Scientist: The target is an adenylyltransferase/cytidyltransferase family protein from an unclassified Desulfovibrio, possibly just one domain of it: MRIAMYPGTFDPLTNGHLSLIRRGCEVFDQIIVAVADNTPKRPLFSHEERVNMAREALKDEPRACVEPFSGLTVEYAAQRGAC

The starting binder is a nanobody: QVQLVESGGGPVEAGGSLRLSCAASGRTSDLYAMAWFRQAPGKEREFLSVLRWRDGSTSIADSVKGRFTMSRDPAKITVYLQMNGLKPEDTAVYYCAASSVFGDDDDGGFFVIYDWGQGTQVTVSS

Predicted complex (target, then binder):
């Protein structure tokens, strides 16, 4: 089973992002769409709003799941890899 | 795919030190991160430390902060875990892992969570 992570701000998740995620699902068994809390730019939507919009956009893609995270992407990916 | 070989484990007395090594080979041009984990018998795998490959920066788990440090030799594509002040509770199989970028998206393209080494046993006697 091969799992990949697609981290980003996703403010909001776009059709371009969706296209990449769906193509990734052809290569990996699961894609974790990791929505970052912190960003150097001021986001249009709150973290919760970005997560909810991403989950709605991906509701028909069972090979993708949306997870919120904060802090360094590299740290989250490593801790998630323990699981 | 990246291949990983850990070394440096073995028996050590409490309070002692060990340095683990993990050499990466194969498709290493796309390395994103290398990390150390451990697993004690009957326990879940525990994250210890991660090194981001592009700049060598490291993060270490709170449970071992102050005792364990991670470093690399980029020419050998090798990472190290320096373990000081070892305790019997540190007895575990220690695993090296690597994550690689997939695709070319600059803003955080996909990456494979981890390729894993075979592990090296560390046994700390009291």

Where do they meet?

Colleague: The structures and binding effects are all computed rather than measured, and may be mistaken. The binder's CDR3 loop runs along a target strand, with Phe111 and Ile113 making backbone hydrogen bonds to target Met5 and Ile3. Binder Phe110 sits among target Tyr6, Leu20, Ile21 and Ile31, while binder Phe102 and Val112 meet target Phe28. CDR1, CDR2 and the framework cover the target's helical stretch from Val74 to Ala82.

Scientist: Each trial is compared with the best design so far, which we can call the reference. What does S59D do to the starting design?

Colleague: Ser59, in CDR2, lies against target Glu75 and hydrogen bonds to it. With aspartate the modelled interaction gets weaker, so serine stays. Asp59 only grazes target Leu72, the pose shifts, and binder Tyr32 loses its hydrogen bond to the backbone of target Val74. The likely cause is repulsion between the new carboxylate and Glu75.

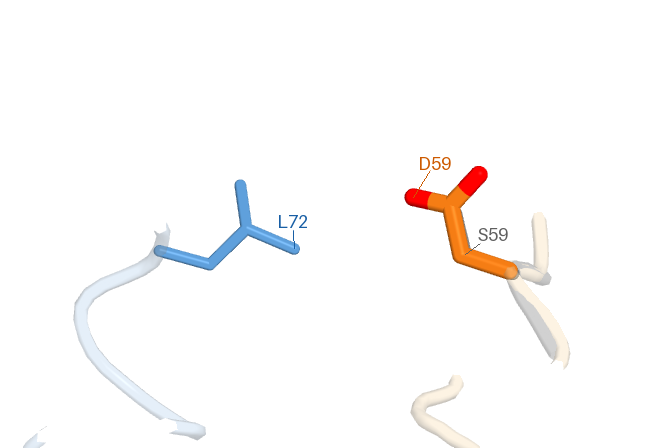
S59D near target Leu72, with the old binder laid onto the new pose, the old side chain gray, the new one orange and target residues blue. Here and below, any dashes link polar atoms that lie close in one sampled model; the text goes by what most predictions agree on, which may be fewer bonds.

Scientist: What about G109A in CDR3?

Colleague: Gly109 brushes target Met5, Tyr6 and Pro7. The edit weakens the modelled interaction and is dropped. Ala109 does rest against target Tyr6, but binder Ser59 loses its packing with target Glu75. Glycine may allow a backbone shape that alanine makes less comfortable.

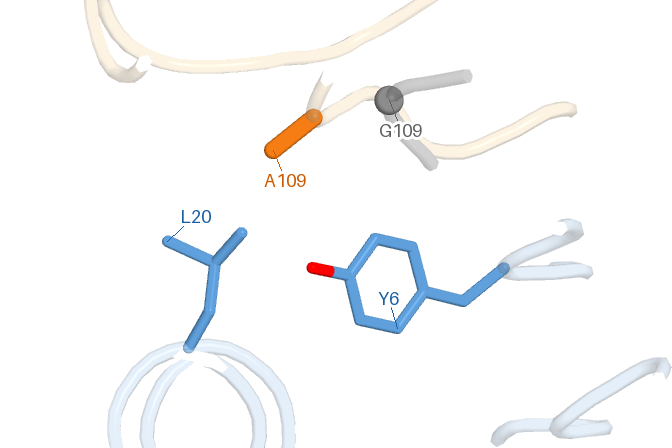
G109A beside target Tyr6 and Leu20.

Scientist: And D107I, in the same loop?

Colleague: Asp107 has no lasting contact with the target. The modelled interaction is about unchanged, and the reference keeps aspartate. Ile107 reaches target Gly16 and Leu20 and makes a backbone hydrogen bond to target Tyr6. The contacts do not explain why these additions bring no benefit.

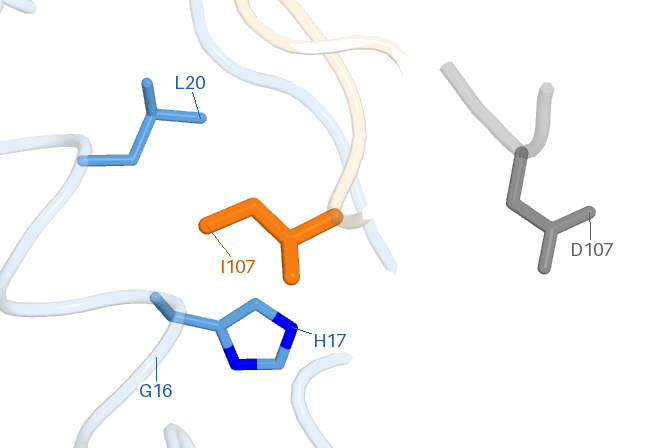
D107I with target Gly16, His17 and Leu20, the old binder laid onto the new pose.

Scientist: How does D105W fare?

Colleague: Asp105, also in CDR3, makes only glancing contact with target Leu20. The modelled interaction comes out weaker, so the edit is set aside. Trp105 settles against Leu20, and binder Asp107 gains a hydrogen bond to target Tyr6. Perhaps accommodating the bulky ring costs the loop more than those contacts return.

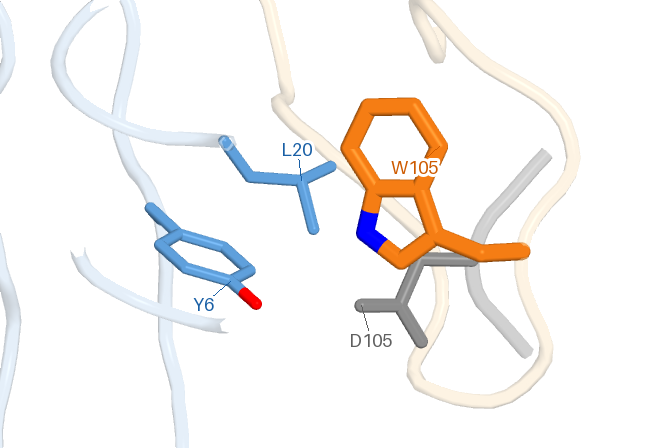
D105W alongside target Tyr6 and Leu20.

Scientist: Back in CDR2, what happens with R52M?

Colleague: Arg52 just skims target Val74. With methionine the modelled interaction gets much weaker, and arginine stays. The variant has no reliable placement on the target. So small an original contact cannot explain that, though arginine might support the binder's own loops or help through its charge.

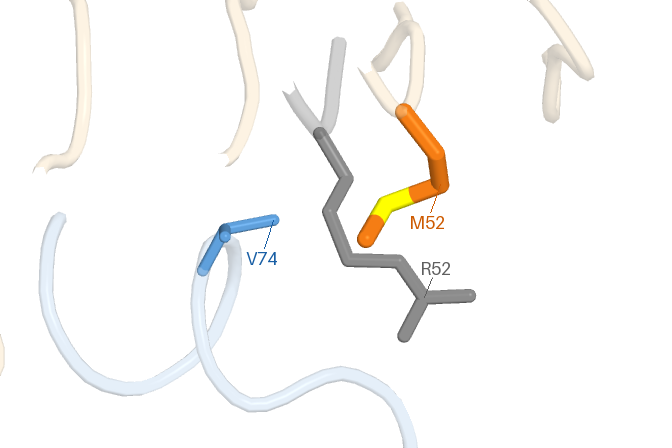
R52M near target Val74.

Scientist: What does F110M do?

Colleague: Phe110 is the CDR3 residue nestled among target Tyr6, Leu20, Ile21 and Ile31. The modelled interaction gets stronger, and this design becomes the reference. Met110 keeps those neighbours and adds target Ala4, while binder Phe102 gains target Arg23 and Gly24. Binder Tyr32 loses its hydrogen bond, and binder Phe47 leaves target Gln79. A flexible, nonpolar chain probably fits this hydrophobic pocket between strands and helix better than a rigid ring.

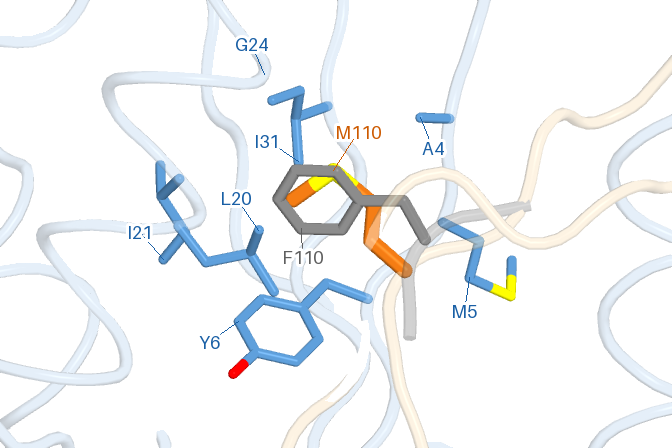
F110M among target Ala4, Tyr6, Leu20, Ile21 and Ile31.

Scientist: With Met110 in place, what about Y114K?

Colleague: In the reference, Tyr114 of CDR3 lies against target Ala77, Ala78 and Gly81 and hydrogen bonds to the backbones of those alanines. Lysine makes the modelled interaction much weaker and is not kept. The hydrogen bonds vanish, leaving faint contact with target Met1, Ile3 and Gly81. A long, charged side chain seems poorly suited to this patch of small, uncharged residues.

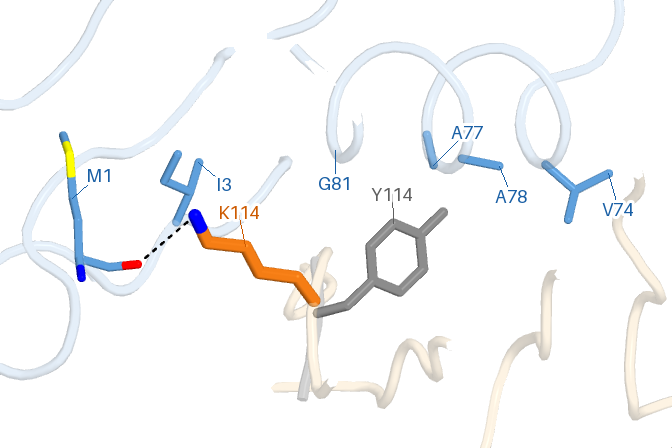
Y114K with target Met1, Ile3, Ala77, Ala78 and Gly81.

Scientist: Suppose F111E and Y114I are made together?

Colleague: Phe111 pairs its backbone with target Met5 and leans on target Pro7, while Tyr114 holds the helix as before. The modelled interaction is far weaker, so neither edit carries forward. No dependable pose emerges. Burying a charge near Pro7 could be costly, as could losing tyrosine's hydrogen bonds, but this trial cannot separate the edits.

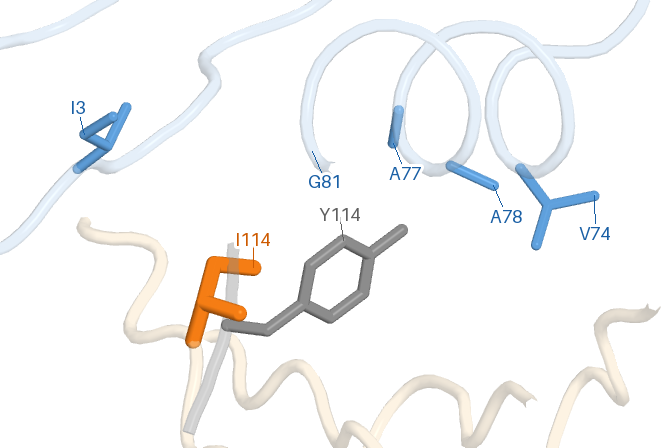
Y114I, with the variant laid onto the earlier design's pose, near target Ile3, Val74, Ala77, Ala78 and Gly81.

Scientist: What comes of Y32E in CDR1?

Colleague: Tyr32 rests on target Val74. The edit leaves the modelled interaction about the same, and the reference stands. Glu32 makes no persistent target contact, which suggests that the tyrosine's packing contributes little here.

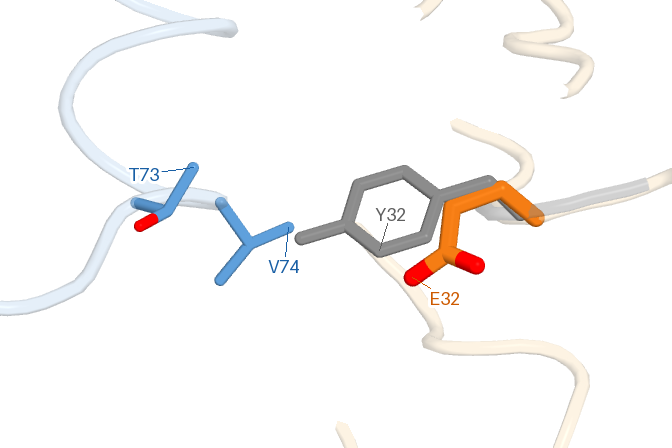
Y32E beside target Thr73 and Val74.

Scientist: And F111Y?

Colleague: Phe111 still has its backbone bond to target Met5 and its contact with target Pro7. Adding the hydroxyl strengthens the modelled interaction, so Tyr111 joins Met110 in the reference. Tyrosine makes the same contacts, which leaves the gain unexplained. Possibly its polar tip suits a partly exposed spot while the ring preserves the packing.

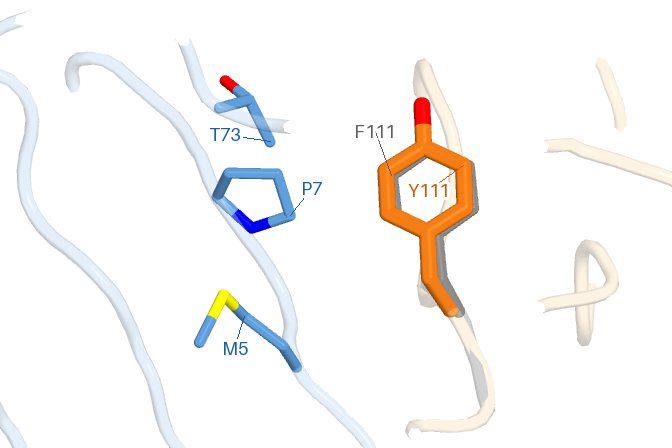
F111Y with target Met5, Pro7 and Thr73.

Scientist: What does Y111Q do at that position?

Colleague: Tyr111 bonds to the target's Met5 backbone and covers its Pro7. The modelled interaction becomes much weaker, and tyrosine stays. Gln111 keeps the backbone bond but loses Pro7. Polarity alone therefore seems insufficient, and the aromatic ring against proline is probably what matters.

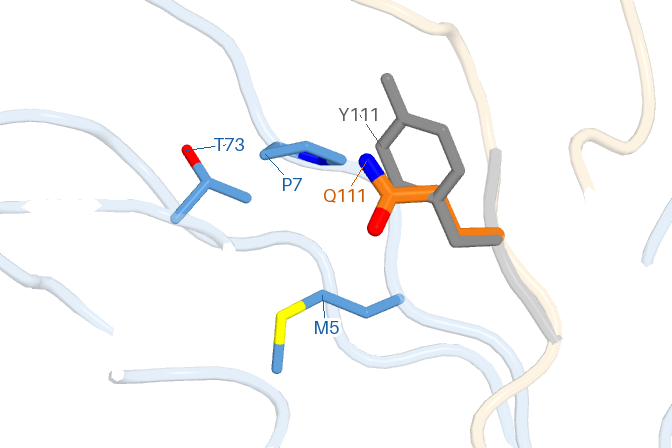
Y111Q with target Met5, Pro7 and Thr73.

Scientist: How about A33N together with V112L?

Colleague: Ala33 in CDR1 lightly touches target Val74, and Val112 in CDR3 sits against target Phe28. The pair greatly weakens the modelled interaction and is discarded. There is no trustworthy pose from which to read contacts. Both side chains grow, so crowding is plausible, but neither can be singled out.

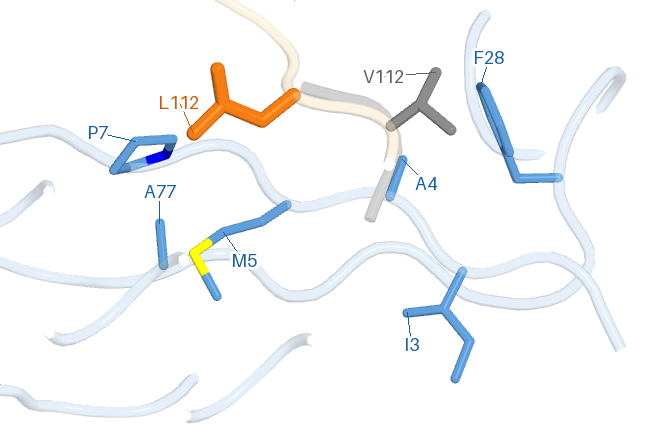
V112L amid target Ile3, Ala4, Met5 and Phe28.

Scientist: And V112M by itself?

Colleague: Val112 meets target Phe28 from between the binder residues that pair with the target strand. The result is a much weaker modelled interaction, so valine remains. Met112 still touches Phe28, while binder Tyr114 loses its packing with target Ala77. Valine is compact and beta-branched, which favors a strand shape, and it may hold this segment better than a longer side chain does.

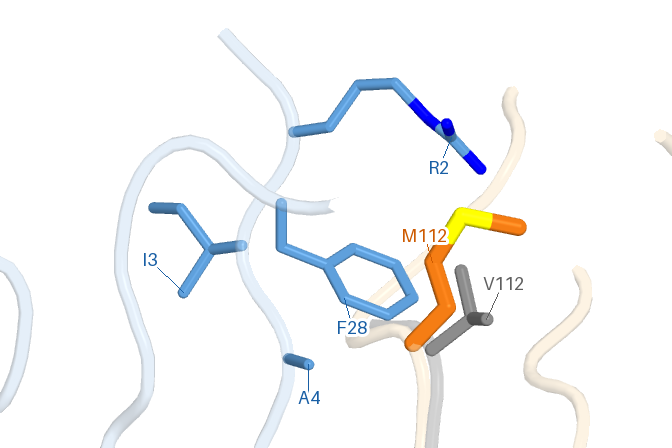
V112M near target Arg2, Ile3, Ala4 and Phe28.

Scientist: What happens with M110R?

Colleague: Met110 fills the pocket lined by target Ala4, Tyr6, Leu20, Ile21 and Ile31. The modelled interaction gets far weaker, and methionine is retained. The arginine variant cannot be placed with confidence. Arginine is flexible too, but it probably pays heavily to bring its charge out of water into such nonpolar surroundings.

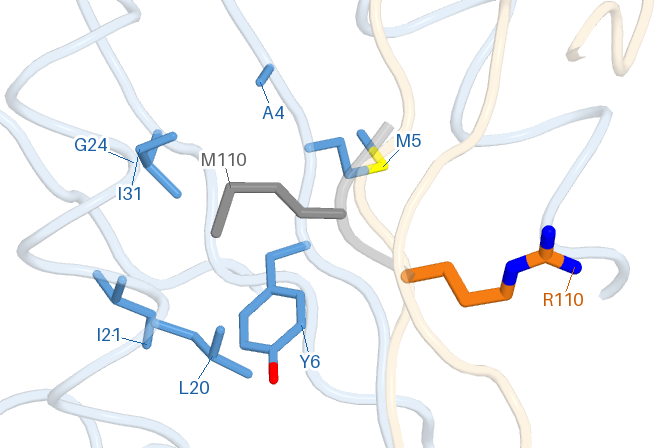
M110R among target Ala4, Tyr6, Leu20, Ile21 and Ile31.

Scientist: What about V50F in CDR2?

Colleague: Val50 contacts target Val74 in the reference. Phenylalanine weakens the modelled interaction and is not adopted. The ring lies on target Glu75 instead, binder Ser59 loses its packing there, and binder Phe37 comes away from target Gly81 and Ala82. The extra bulk likely disturbs how the helix sits on the nanobody.

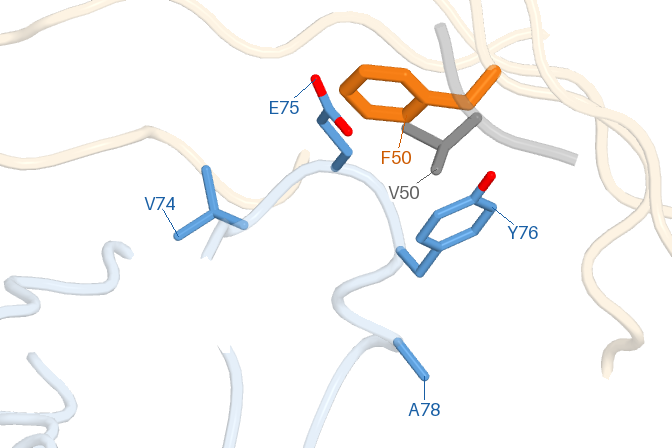
V50F beside target Val74, Glu75, Tyr76 and Ala78.

Scientist: How does A33M with Y111F turn out?

Colleague: Ala33 grazes target Val74, and Tyr111 engages target Met5 and Pro7. Together the edits leave the modelled interaction much weaker, so the reference holds. Met33 presses on target Val74 and Ala77, while Phe111 keeps the tyrosine's contacts. Y111F undoes an earlier gain and probably explains part of the loss. The size of the drop hints that Met33 also crowds the helix, though it is not tested alone.

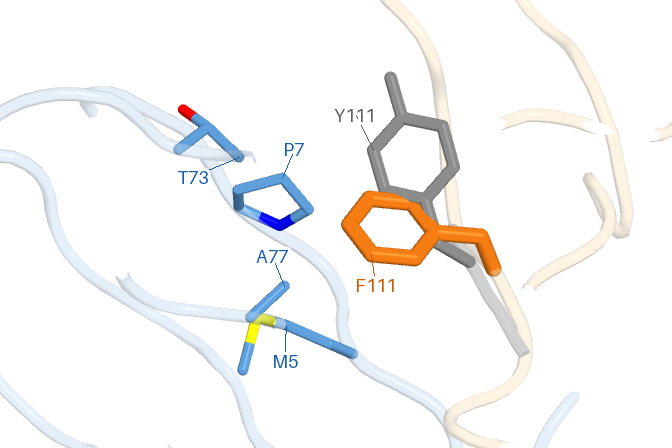
Y111F with target Met5, Pro7, Thr73 and Ala77.

Scientist: What does I113E do?

Colleague: Ile113 in CDR3 pairs its backbone with target Ile3 and lies along target Ile3, Ala4 and Met5. The modelled interaction weakens sharply, and isoleucine stays. Glu113 loses the backbone bond and scarcely reaches target Met1 and Ile3, and binder Tyr114 loses its hydrogen bonds to the helix. A charge on this nonpolar surface probably unseats the neighbouring residue as well.

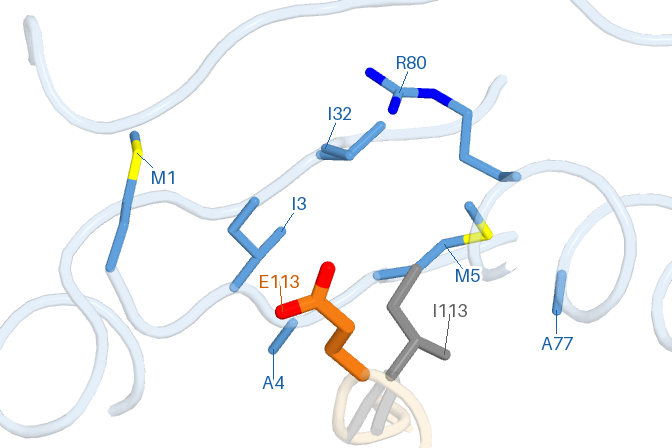
I113E near target Met1, Ile3, Ala4, Met5, Ala77 and Arg80.

Scientist: And D104E combined with Y114N?

Colleague: Asp104 in CDR3 brushes target Leu20, while Tyr114 contacts target Ala77, Ala78 and Gly81. The modelled interaction gets stronger, and both edits enter the reference. Glu104 still only brushes Leu20. Asn114 keeps the hydrogen bond to the Ala78 backbone and the contact with Gly81. In the framework, Phe37 trades target Gly81 for Gln79, and Phe47 trades target Ala78 for Glu75 and Gln79. A small, neutral hydrogen bond donor may let the helix settle differently, but neither edit is isolated, so the credit belongs to the pair.

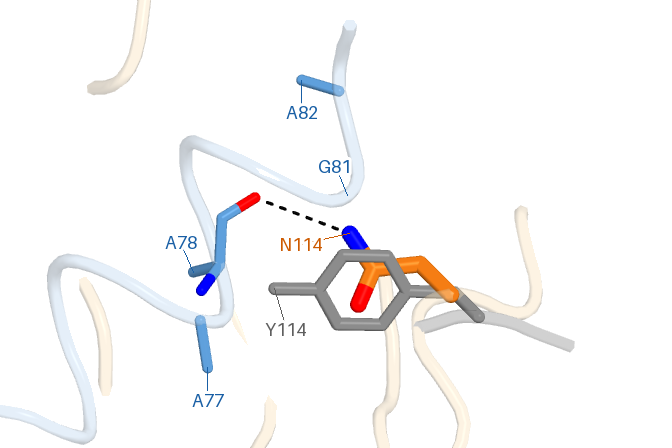
Y114N beside target Ala77, Ala78, Gly81 and Ala82.

Scientist: Which design is best overall?

Colleague: The one carrying D104E, F110M, F111Y and Y114N. Its modelled interaction is much stronger than the starting design's, and its interface is confidently predicted. Its sequence is: QVQLVESGGGPVEAGGSLRLSCAASGRTSDLYAMAWFRQAPGKEREFLSVLRWRDGSTSIADSVKGRFTMSRDPAKITVYLQMNGLKPEDTAVYYCAASSVFGEDDDGGMYVINDWGQGTQVTVSS

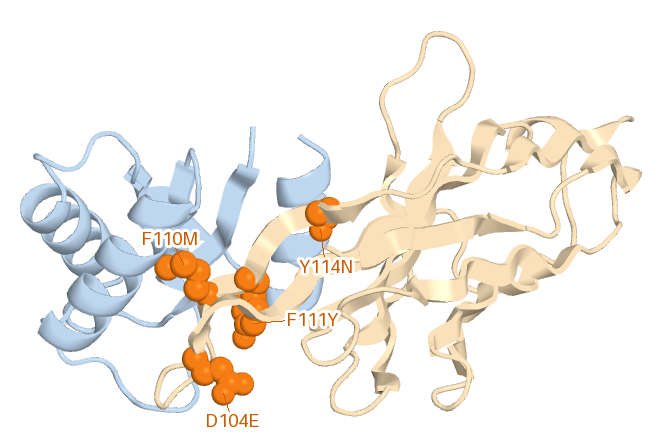
The whole final complex, with the target pale blue, the binder pale orange and side chains that differ from the start as orange spheres.

Scientist: So what does this target want from a binder?

Colleague: The predictions favor a CDR3 that pairs with the target strand at Ile3 and Met5, with binder positions 110 to 113 carrying the interface. They favor flexible, nonpolar methionine at 110, an aromatic ring at 111 against target Pro7, preferably tyrosine, compact valine at 112 against target Phe28, and hydrophobic isoleucine at 113. At 114 they favor a neutral side chain that can hydrogen bond to the helix backbone, either tyrosine or, alongside Glu104, asparagine.

Over the target helix, they favor keeping binder Val50 small, Ser59 as a partner for target Glu75, and Arg52 despite its slight contact. Binder Ala33 is probably best left small, although that evidence comes only from paired edits.

Scientist: And what should a designer avoid?

Colleague: The predictions argue against the charges tried at binder positions 110, 113 and 114, an acid facing target Glu75, loss of the ring at 111, and extra bulk at 50, 105, 109 or 112. New contacts alone are a poor guide, since those gained at 105, 107 and 109 bring no stronger modelled interaction.